The starting design is an 86-residue helical minibinder set against a bacterial citrate lyase beta subunit. Every structure here is computed, and every binding outcome is inferred from those structures rather than measured.

Target sequence: MNSLERDMVQVLLELKEKFGVSQIKAEFEAEGSGMDEMMRLKDVTAAAGLPIILKLGGVEAVTDIYCALQLGVAGIVAPMAETTFALSKYINMIEQIVPPDNAQDIEFAFNLETITGFKNLDEMLMLPNLPTIQGMTIGRVDLTGSMGLDRASVDGDEVFKLSYDACVKAKAKKLRTAVGGAISTKSISFLSRLNDDRLLDKFETRKVVFPAESVKFSDAAFLKAITFELSWLKSKQRFYSRVKADDLKRIEMLEKRLACR

Starting binder: MSYYRLSDRYRRYFKELFRDLFRYYGERGLSLYSYRAQNYLYRRAAELFERYGIDYYERYFFWRLLFNVFRYRFTLREVLDYIDNN

Structure prediction before any mutation:
């Protein structure tokens, strides 16, 4: 483990121990280079004792499910669940391909992140096999985009009312609730109002998941979460730059060999 | 293509990790392919990597092995054969 990775572990330990961070977010790439990236992330998160939650590329991303099983995730999240049919396809895939011993230890969730999804939520929550799913995550950025609102509206009253009503419905179905999308200090009132009514289980930045009670730490927690995300991006950039340099050296060597023949 | 082969020392260490995993979980009737079993093995491997200063290539071999074990639900015999033949 290099010095950058050791520093990332220390940042994660602080996030876990001081700010209550419970999970690290990842989005899995289907390409082989994506597994190398996930291997490096797993090295760091495992050293900190933090599980990974994997966001799929789509509601029927079978390859991503297999990669999640290989990686050993604590959670799987389907993006853009907008219709009863899409949600049913996700649930059926889980039931078909996830072995029961893995399924009992994985939190399966879907993202509610478009106005279409919000309009269809009542029907989606009536699926007979809904209990296969444990969570619903509200994605505020895509929601505002689908409503024709700008990104500054994520903390506004219109998004809040929709989120509150959706969380009430989700809780009535015993779903755990999460909120993400442009989470900042401006979001504290939004998150606290949901948490005070017991409508929020967790909230998330791009890379880090906080339990709802961690809203009390505000700026310090968000700054540390940004520090981790930045360190992760630097780690990725360093790795890709080294691979590219190695390839260039090989190209030069092979061209010399062909020229000398 | 793979540019590195695992040394016999690390082959023995990885075999011992998987023998211990299969014995522990098998004797208790626990799932060998659950998140808990994976997390246990990751922690044991991390201790090994730290102790011996294991480089990227040995880490890559181990993670690829581990991913195959959980993807294809290898038996202990299949794990040991994979370690010997790769």
């Amino acid at each position: 483990m290099n010095s950058l990775e050791r520093d990332m572990v220390q940042v994660l330990l602080e996030l876990k121990e001081k700010f209550g961070v419970s999970q690290i977010k990842a989005e899995f790439e289907a390409e082989g280079s994506g597994m190398d990236e996930m291997m490096r992330l797993k090295d760091v998160t495992a050293a900190a004792g933090l599980p990974i939650i994997l966001k799929l590329g789509g509601v029927e991303a079978v390859t991503d499910i297999y990669c999640a099983l290989q990686l050993g995730v604590a959670g799987i999240v389907a993006p853009m669940a907008e219709t009863t049919f899409a949600l049913s396809k996700y649930i059926n895939m889980i039931e078909q391909i996830v072995p029961p011993d893995n399924a009992q230890d994985i939190e399966f969730a879907f993202n509610l992140e478009t106005i279409t999804g919000f309009k269809n939520l009542d029907e989606m929550l009536m699926l007979p096999n809904l209990p296969t799913i444990q969570g619903m995550t509200i994605g505020r950025v895509d929601l505002t985009g689908s409503m024709g609102l700008d990104r500054a509206s994520v903390d506004g009253d219109e998004v809040f009312k929709l989120s509150y009503d959706a969380c009430v419905k989700a809780k009535a179905k015993k779903l755990r609730t999460a909120v993400g999308g442009a989470i900042s200090t401006k979001s504290i009132s939004f998150l606290s109002r949901l948490n005070d009514d017991r409508l929020l289980d967790k909230f998330e930045t791009r890379k880090v998941v906080f339990p709802a009670e961690s809203v009390k730490f505000s700026d310090a927690a968000f700054l540390k979460a940004i520090t981790f995300e930045l360190s992760w991006l630097k780690s990725k950039q360093r790795f890709y730059s080294r691979v590219k340099a190695d390839d260039l050296k090989r190209i030069e060597m092979l061209e010399k060999r062909l020229a000398c023949r | 293509m793979s540019y590195y082969r695992l040394s016999d020392r690390y082959r023995r260490y990885f075999k011992e990790l998987f023998r211990d995993l299969f014995r522990y979980y098998g004797e208790r009737g626990l799932s060998l392919y659950s998140y808990r079993a994976q997390n246990y093995l990751y922690r044991r491997a991390a201790e090994l990597f730290e102790r011996y200063g294991i480089d990227y290539y040995e880490r890559y071999f181990f993670w690829r092995l581990l991913f195959n074990v959980f993807r294809y639900r290898f038996t202990l015999r299949e794990v040991l054969d994979y370690i010997d033949n790769n």

The binder lays its second and third helices across a mostly helical surface. From helix 2, Y35 rests on the target's P51, G72 and A74, Q38 hydrogen-bonds to the backbone of target G72, and Y42 lies against target K42 and A46. Binder R36 and E50 form salt bridges with target D105 and R6, respectively. From helix 3, Y60, W63 and F67 gather around target M39, R59 pairs with target D43, and Y56 meets target F239.

## Round 1: positions 38 and 42

Does changing Q to L at position 38 and Y to R at position 42 cost us any predicted binding? Yes, a great deal.

The variant has no reliable pose, so only the old contacts offer clues. Leucine cannot replace the glutamine's hydrogen bond to the backbone of target G72, and arginine would bring a positive charge close to target K42. Either could be responsible. We keep the starting design.

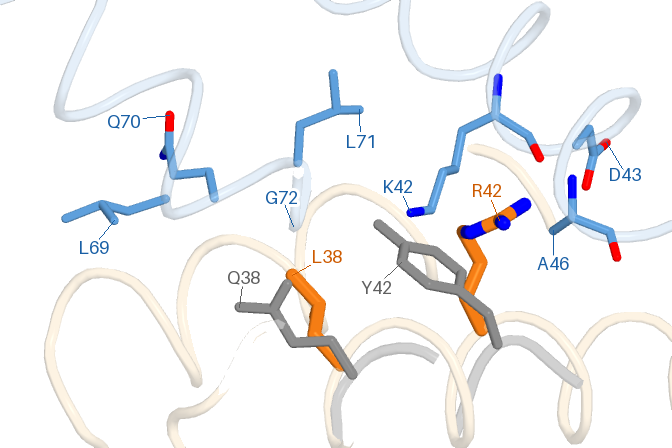
Q to L at position 38 and Y to R at position 42 are overlaid on the earlier pose, with old side chains gray, new ones orange, and target residues, including K42, A46 and G72, blue. Throughout, dashed lines are the polar contacts of just the one model drawn; the text counts only contacts that most of the models share.

## Round 2: position 34

Is predicted binding better after S to L at position 34, or not? It is far worse.

Binder S34 sits in the loop before helix 2 and only grazes target N102 and D105. With leucine, the binder cannot be placed with confidence. A larger, oily side chain may fit poorly beside these polar residues, or it may disturb the loop. Serine stays.

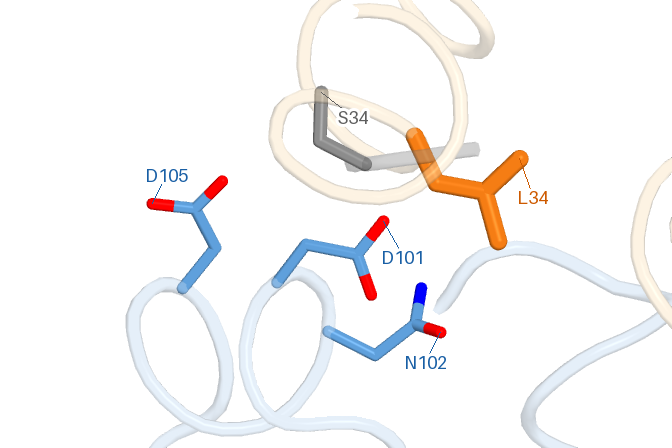
S to L at position 34 is overlaid on the earlier pose beside target D101, N102 and D105.

## Round 3: position 50

Weaker or stronger in the prediction: the binder with E to D at position 50? Neither; it is about the same.

Aspartate keeps the negative charge on helix 2 but has a shorter reach, and the salt bridge to target R6 disappears with nothing steady in its place. That bridge apparently contributes little. The starting design remains the best design so far.

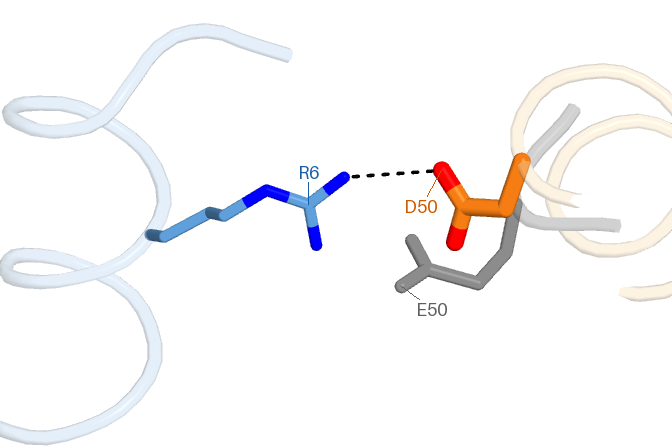
E to D at position 50 is shown with target R6.

## Round 4: position 49

Does F to Y at position 49 cost us anything in modelled binding? No, it gains binding.

The phenylalanine on helix 2 only brushes target D43, and the tyrosine has no steady target contact, so local contacts do not explain the gain. Elsewhere, binder R59 gains a salt bridge to target E5, while binder Q38 loses its bond to target G72 and binder E50 its bridge to target R6. The added hydroxyl may shift how the binder sits. Y49 is carried forward.

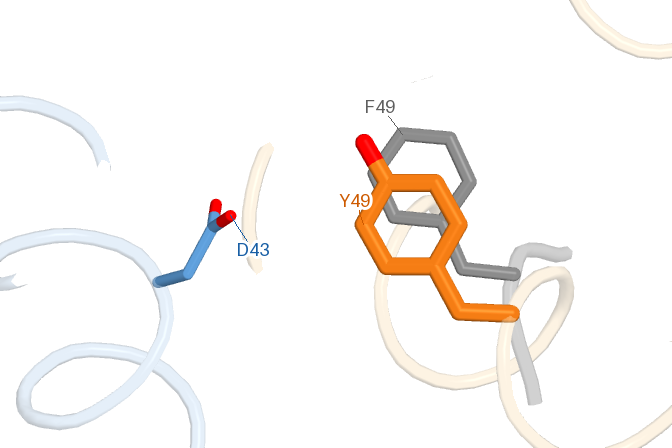
F to Y at position 49 is shown with target D43.

## Round 5: position 63

Is binding expected to be better after W to L at position 63, or not? No, it is worse.

From helix 3, the tryptophan spreads over target M39, R40 and D43 and hydrogen-bonds to D43. Leucine, smaller and without the ring NH, only rests against D43. Binder R64 picks up a salt bridge to target D36 and contact with target M39, but these seem not to make up for the missing ring. We keep W63.

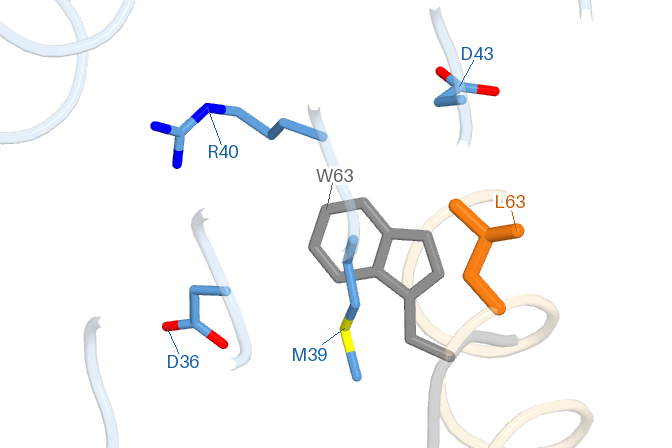
W to L at position 63 is shown among target D36, M39, R40 and D43.

## Round 6: position 38

Weaker or stronger, as computed: the binder with Q to K at position 38? Stronger.

In the best design so far, the glutamine hydrogen-bonds to the backbone of target L69 and Q70. Lysine keeps the bond to L69, lies along target L69 and G72, and bonds to target N102. Its long chain and charged tip plausibly suit the backbone oxygens at the end of a target helix.

Nearby, binder N39 and Y42 gain bonds to the backbone of target G72 and Q70, respectively, although some contacts go, including that of binder R73 with target N102. K38 joins Y49.

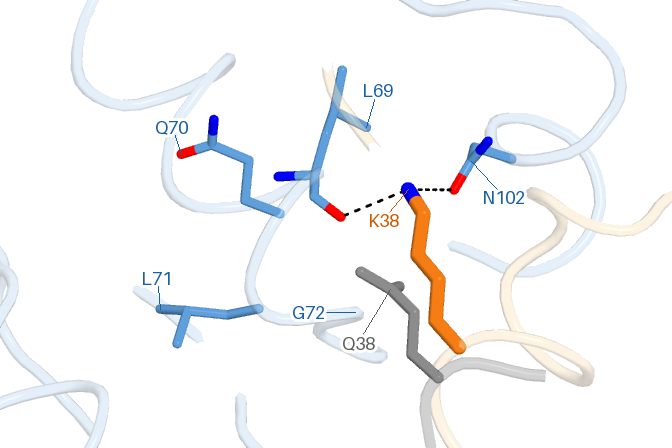
Q to K at position 38 is shown with target L69, Q70, G72 and N102.

## Round 7: positions 35 and 70

Do Y to K at position 35 and F to H at position 70 cost us any predicted binding? Yes, the loss is large.

Binder Y35 nestles against target G72, V73, A74 and D105, while F70, on helix 3, leans on target Q70. The variant finds no dependable pose. Both mutations put a more polar side chain in place of a broad ring, so lost packing is a likely cause, though we cannot say which matters more. Neither is kept.

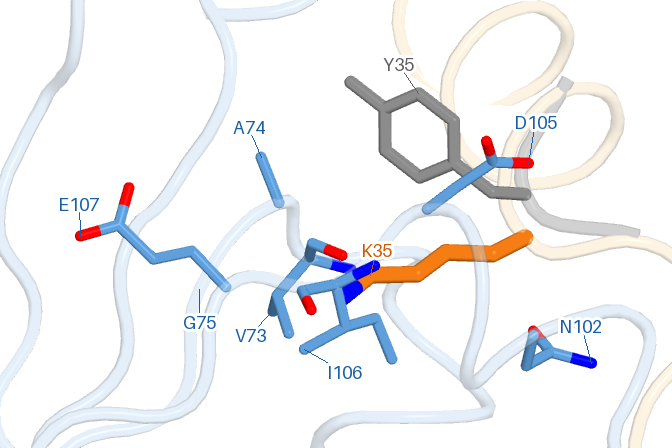
Y to K at position 35 is overlaid on the earlier pose near target V73, A74, N102 and D105.

## Round 8: positions 31 and 42

Is modelled binding better after S to E at position 31 and Y to Q at position 42, or not? Better, yes, and by a wide margin.

The loop serine hydrogen-bonds to target D101, whereas the glutamate has no lasting partner. At position 42, tyrosine lies against target M39, K42 and L71 and bonds to the backbone of target Q70. The slimmer glutamine hydrogen-bonds to target K42 and D43, a pair that suits an amide able to both accept and donate.

Binder Y35 also resettles, leaving target A74 for L69 and N102 and bonding to the backbone of target V73, while binder Y33 and S34 lose contacts. The glutamine offers the more visible explanation, but the mutations arrive together and share the credit. Both are carried forward.

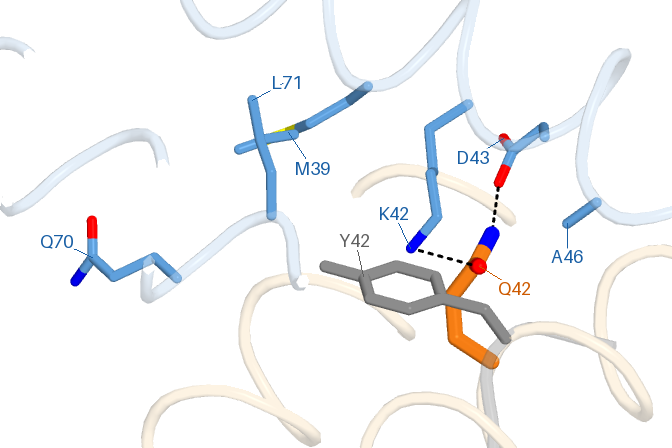
Y to Q at position 42 is shown with target M39, K42, D43, Q70 and L71.

## Round 9: position 52

Weaker or stronger in the model: the binder with Y to K at position 52? Neither, to any real extent.

Both side chains, late in helix 2, merely skim target R6. So marginal a contact may be why even a new positive charge is tolerated. The best design so far keeps Y52.

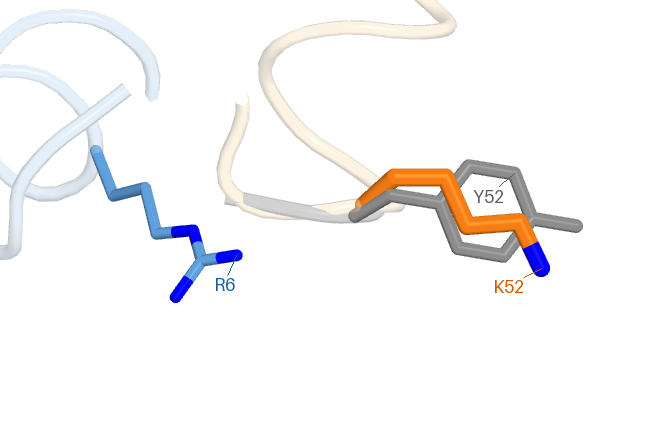
Y to K at position 52 is shown with target R6.

## Round 10: positions 36 and 46

Is there a cost in computed binding for R to H at position 36 with A to V at position 46? Yes, a heavy one.

On helix 2, R36 forms a salt bridge with target D105, and the binder's A46 tucks against the target's D43, A46 and A47. The variant's placement is uncertain. Histidine, shorter and mostly uncharged, would probably give up the bridge, and branched valine may crowd a close fit. Both mutations are dropped.

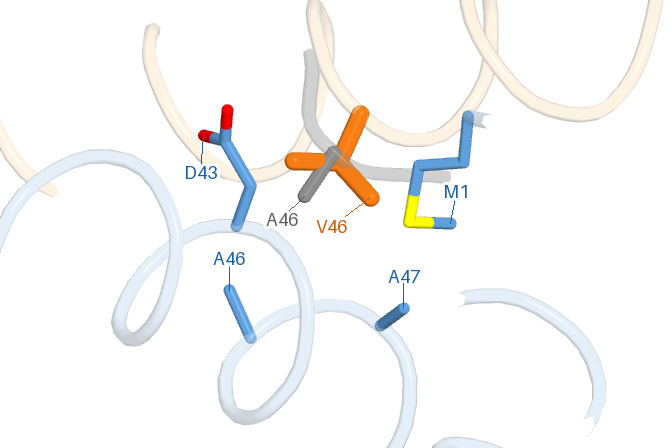
A to V at binder position 46 is shown with target M1, D43, A46 and A47.

## Round 11: positions 42 and 49

Is predicted binding better after Q to Y at position 42 and Y to F at position 49, or not? It is much worse.

Both mutations restore starting residues. Tyrosine at 42 trades the hydrogen bonds to target K42 and D43 for one to the backbone of target Q70, and binder Y35 slips back toward target A74. In the best design so far, Y49 now rests on target M1 and D43, with a backbone-to-backbone hydrogen bond to M1; phenylalanine only grazes D43. This round cannot separate the two effects, and neither mutation is kept.

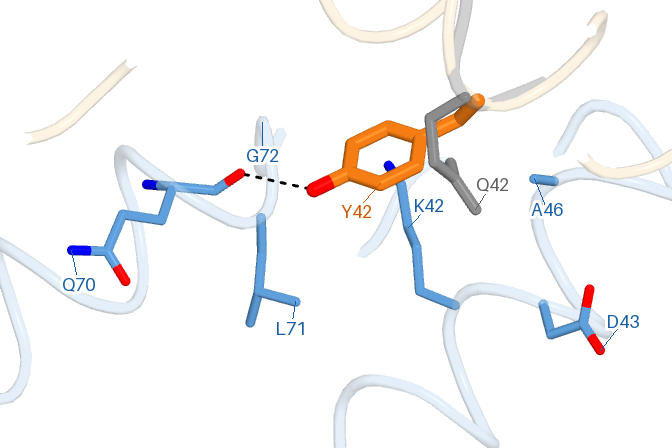
Q to Y at position 42 is shown with target K42, D43, Q70 and L71.

## Round 12: position 49

Weaker or stronger, by prediction: the binder with only Y to F at position 49? Far weaker.

Again the packing and backbone bond with target M1 vanish, leaving a faint touch on target D43. The hydroxyl is the sole difference, so it matters in its own right. It does not itself make that backbone bond, and may instead favor a seating that allows it. Y49 stays.

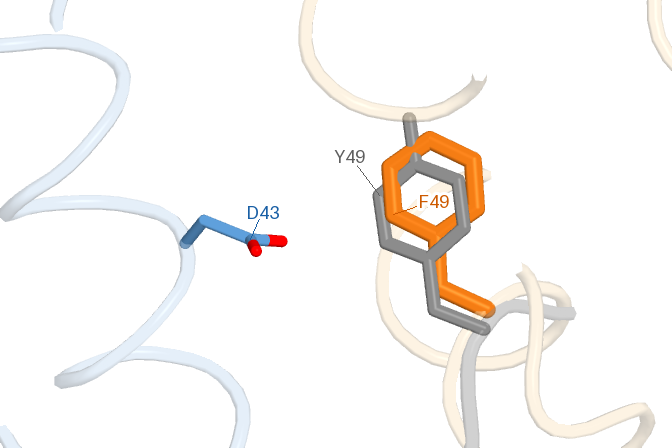
Y to F at position 49 is shown beside target D43, with the old binder overlaid on the new pose.

## Round 13: positions 37 and 42

Do A to G at position 37 and Q to Y at position 42 cost us any expected binding? Yes, a lot.

Neither residue at 37 holds a target contact, though glycine could loosen helix 2. Tyrosine at 42 returns to target M39, K42 and L71, without the glutamine's bonds to K42 and D43. Binder Y35 again loses its hold on target L69 and its bond to the backbone of target V73. The recurring pattern points toward position 42 without isolating it. We keep A37 and Q42.

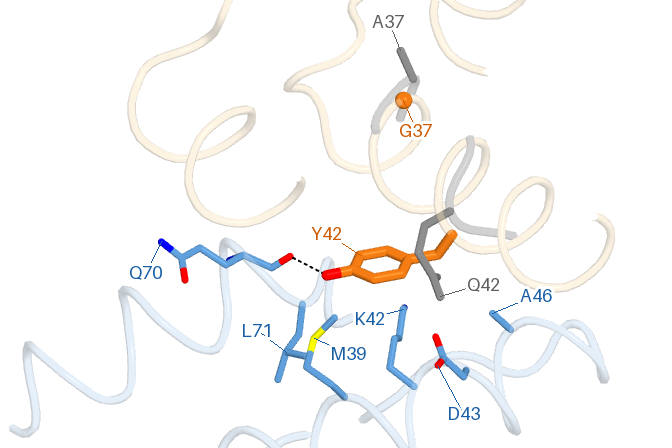
A to G at position 37 and Q to Y at position 42 are shown with target M39, K42, D43 and L71.

## Round 14: positions 42 and 46

Is computed binding better after Q to Y at position 42 and A to L at position 46, or not? No, it falls sharply.

No trustworthy pose emerges. Binder Q42 and A46 lie a helical turn apart and both meet target D43, so enlarging them together may hold helix 2 away from the surface, besides removing the glutamine's hydrogen bonds. The best design so far is unchanged.

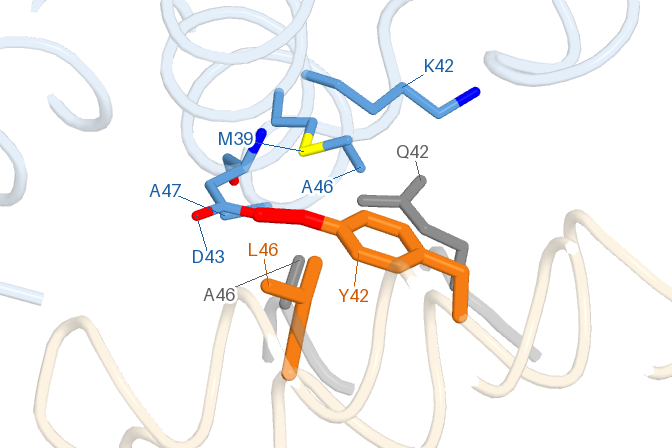
Q to Y at position 42 and A to L at position 46 are shown with target K42, D43, A46 and A47.

## Round 15: positions 38 and 49

Weaker or stronger, as modelled: the binder with K to R at position 38 and Y to R at position 49? Much weaker.

Before the change, binder K38 bonds to the backbone of target L69 and Q70, and binder Y49 sits against target M1 and D43. Afterward the pose is too uncertain to read. Arginine keeps the charge at 38 but has a bulkier tip, and at 49 it replaces a tyrosine already seen to be sensitive. Either could account for the loss, and neither is kept.

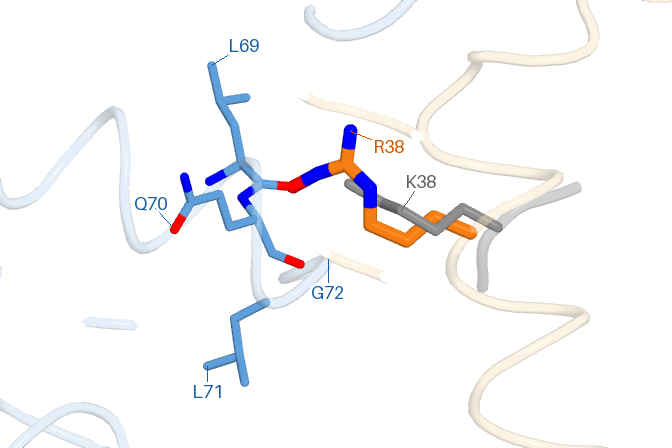
K to R at position 38 is shown with target L69, Q70, L71 and G72.

## The resulting design

The best design overall comes from round 8. It carries S to E at position 31, Q to K at position 38, Y to Q at position 42 and F to Y at position 49. It is predicted to bind far better than the start, with a confidently modelled interface.

Final binder: MSYYRLSDRYRRYFKELFRDLFRYYGERGLELYSYRAKNYLQRRAAELYERYGIDYYERYFFWRLLFNVFRYRFTLREVLDYIDNN

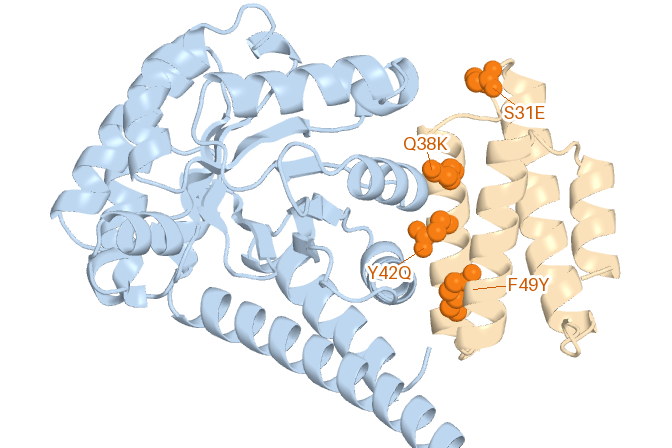
The whole final complex is shown with the target pale blue, the binder pale orange, and side chains that differ from the start as orange spheres.

## What this target wants

On binder helix 2, the predictions favor lysine at 38, donating to the target backbone at L69 and Q70, and tyrosine rather than phenylalanine at 49, beside target M1 and D43. On helix 3, they favor tryptophan over leucine at 63, spanning target M39 and D43. Single mutations support each of these.

Paired mutations suggest an amide at 42 for target K42 and D43, an aromatic ring at 35 near target G72 and V73, arginine at 36 for target D105, and a small residue at 46. E31 accompanies Q42, but its own contribution is unknown. Binder Y56, Y60 and F67 add aromatic packing, and binder R59 bridges target E5 and D43, though these positions are untested.

Binder positions 50 and 52, near target R6, tolerate the mutations tried. The predictions argue against leucine at 34 and, less directly, against adding bulk at 42 and 46 or removing the ring at 35.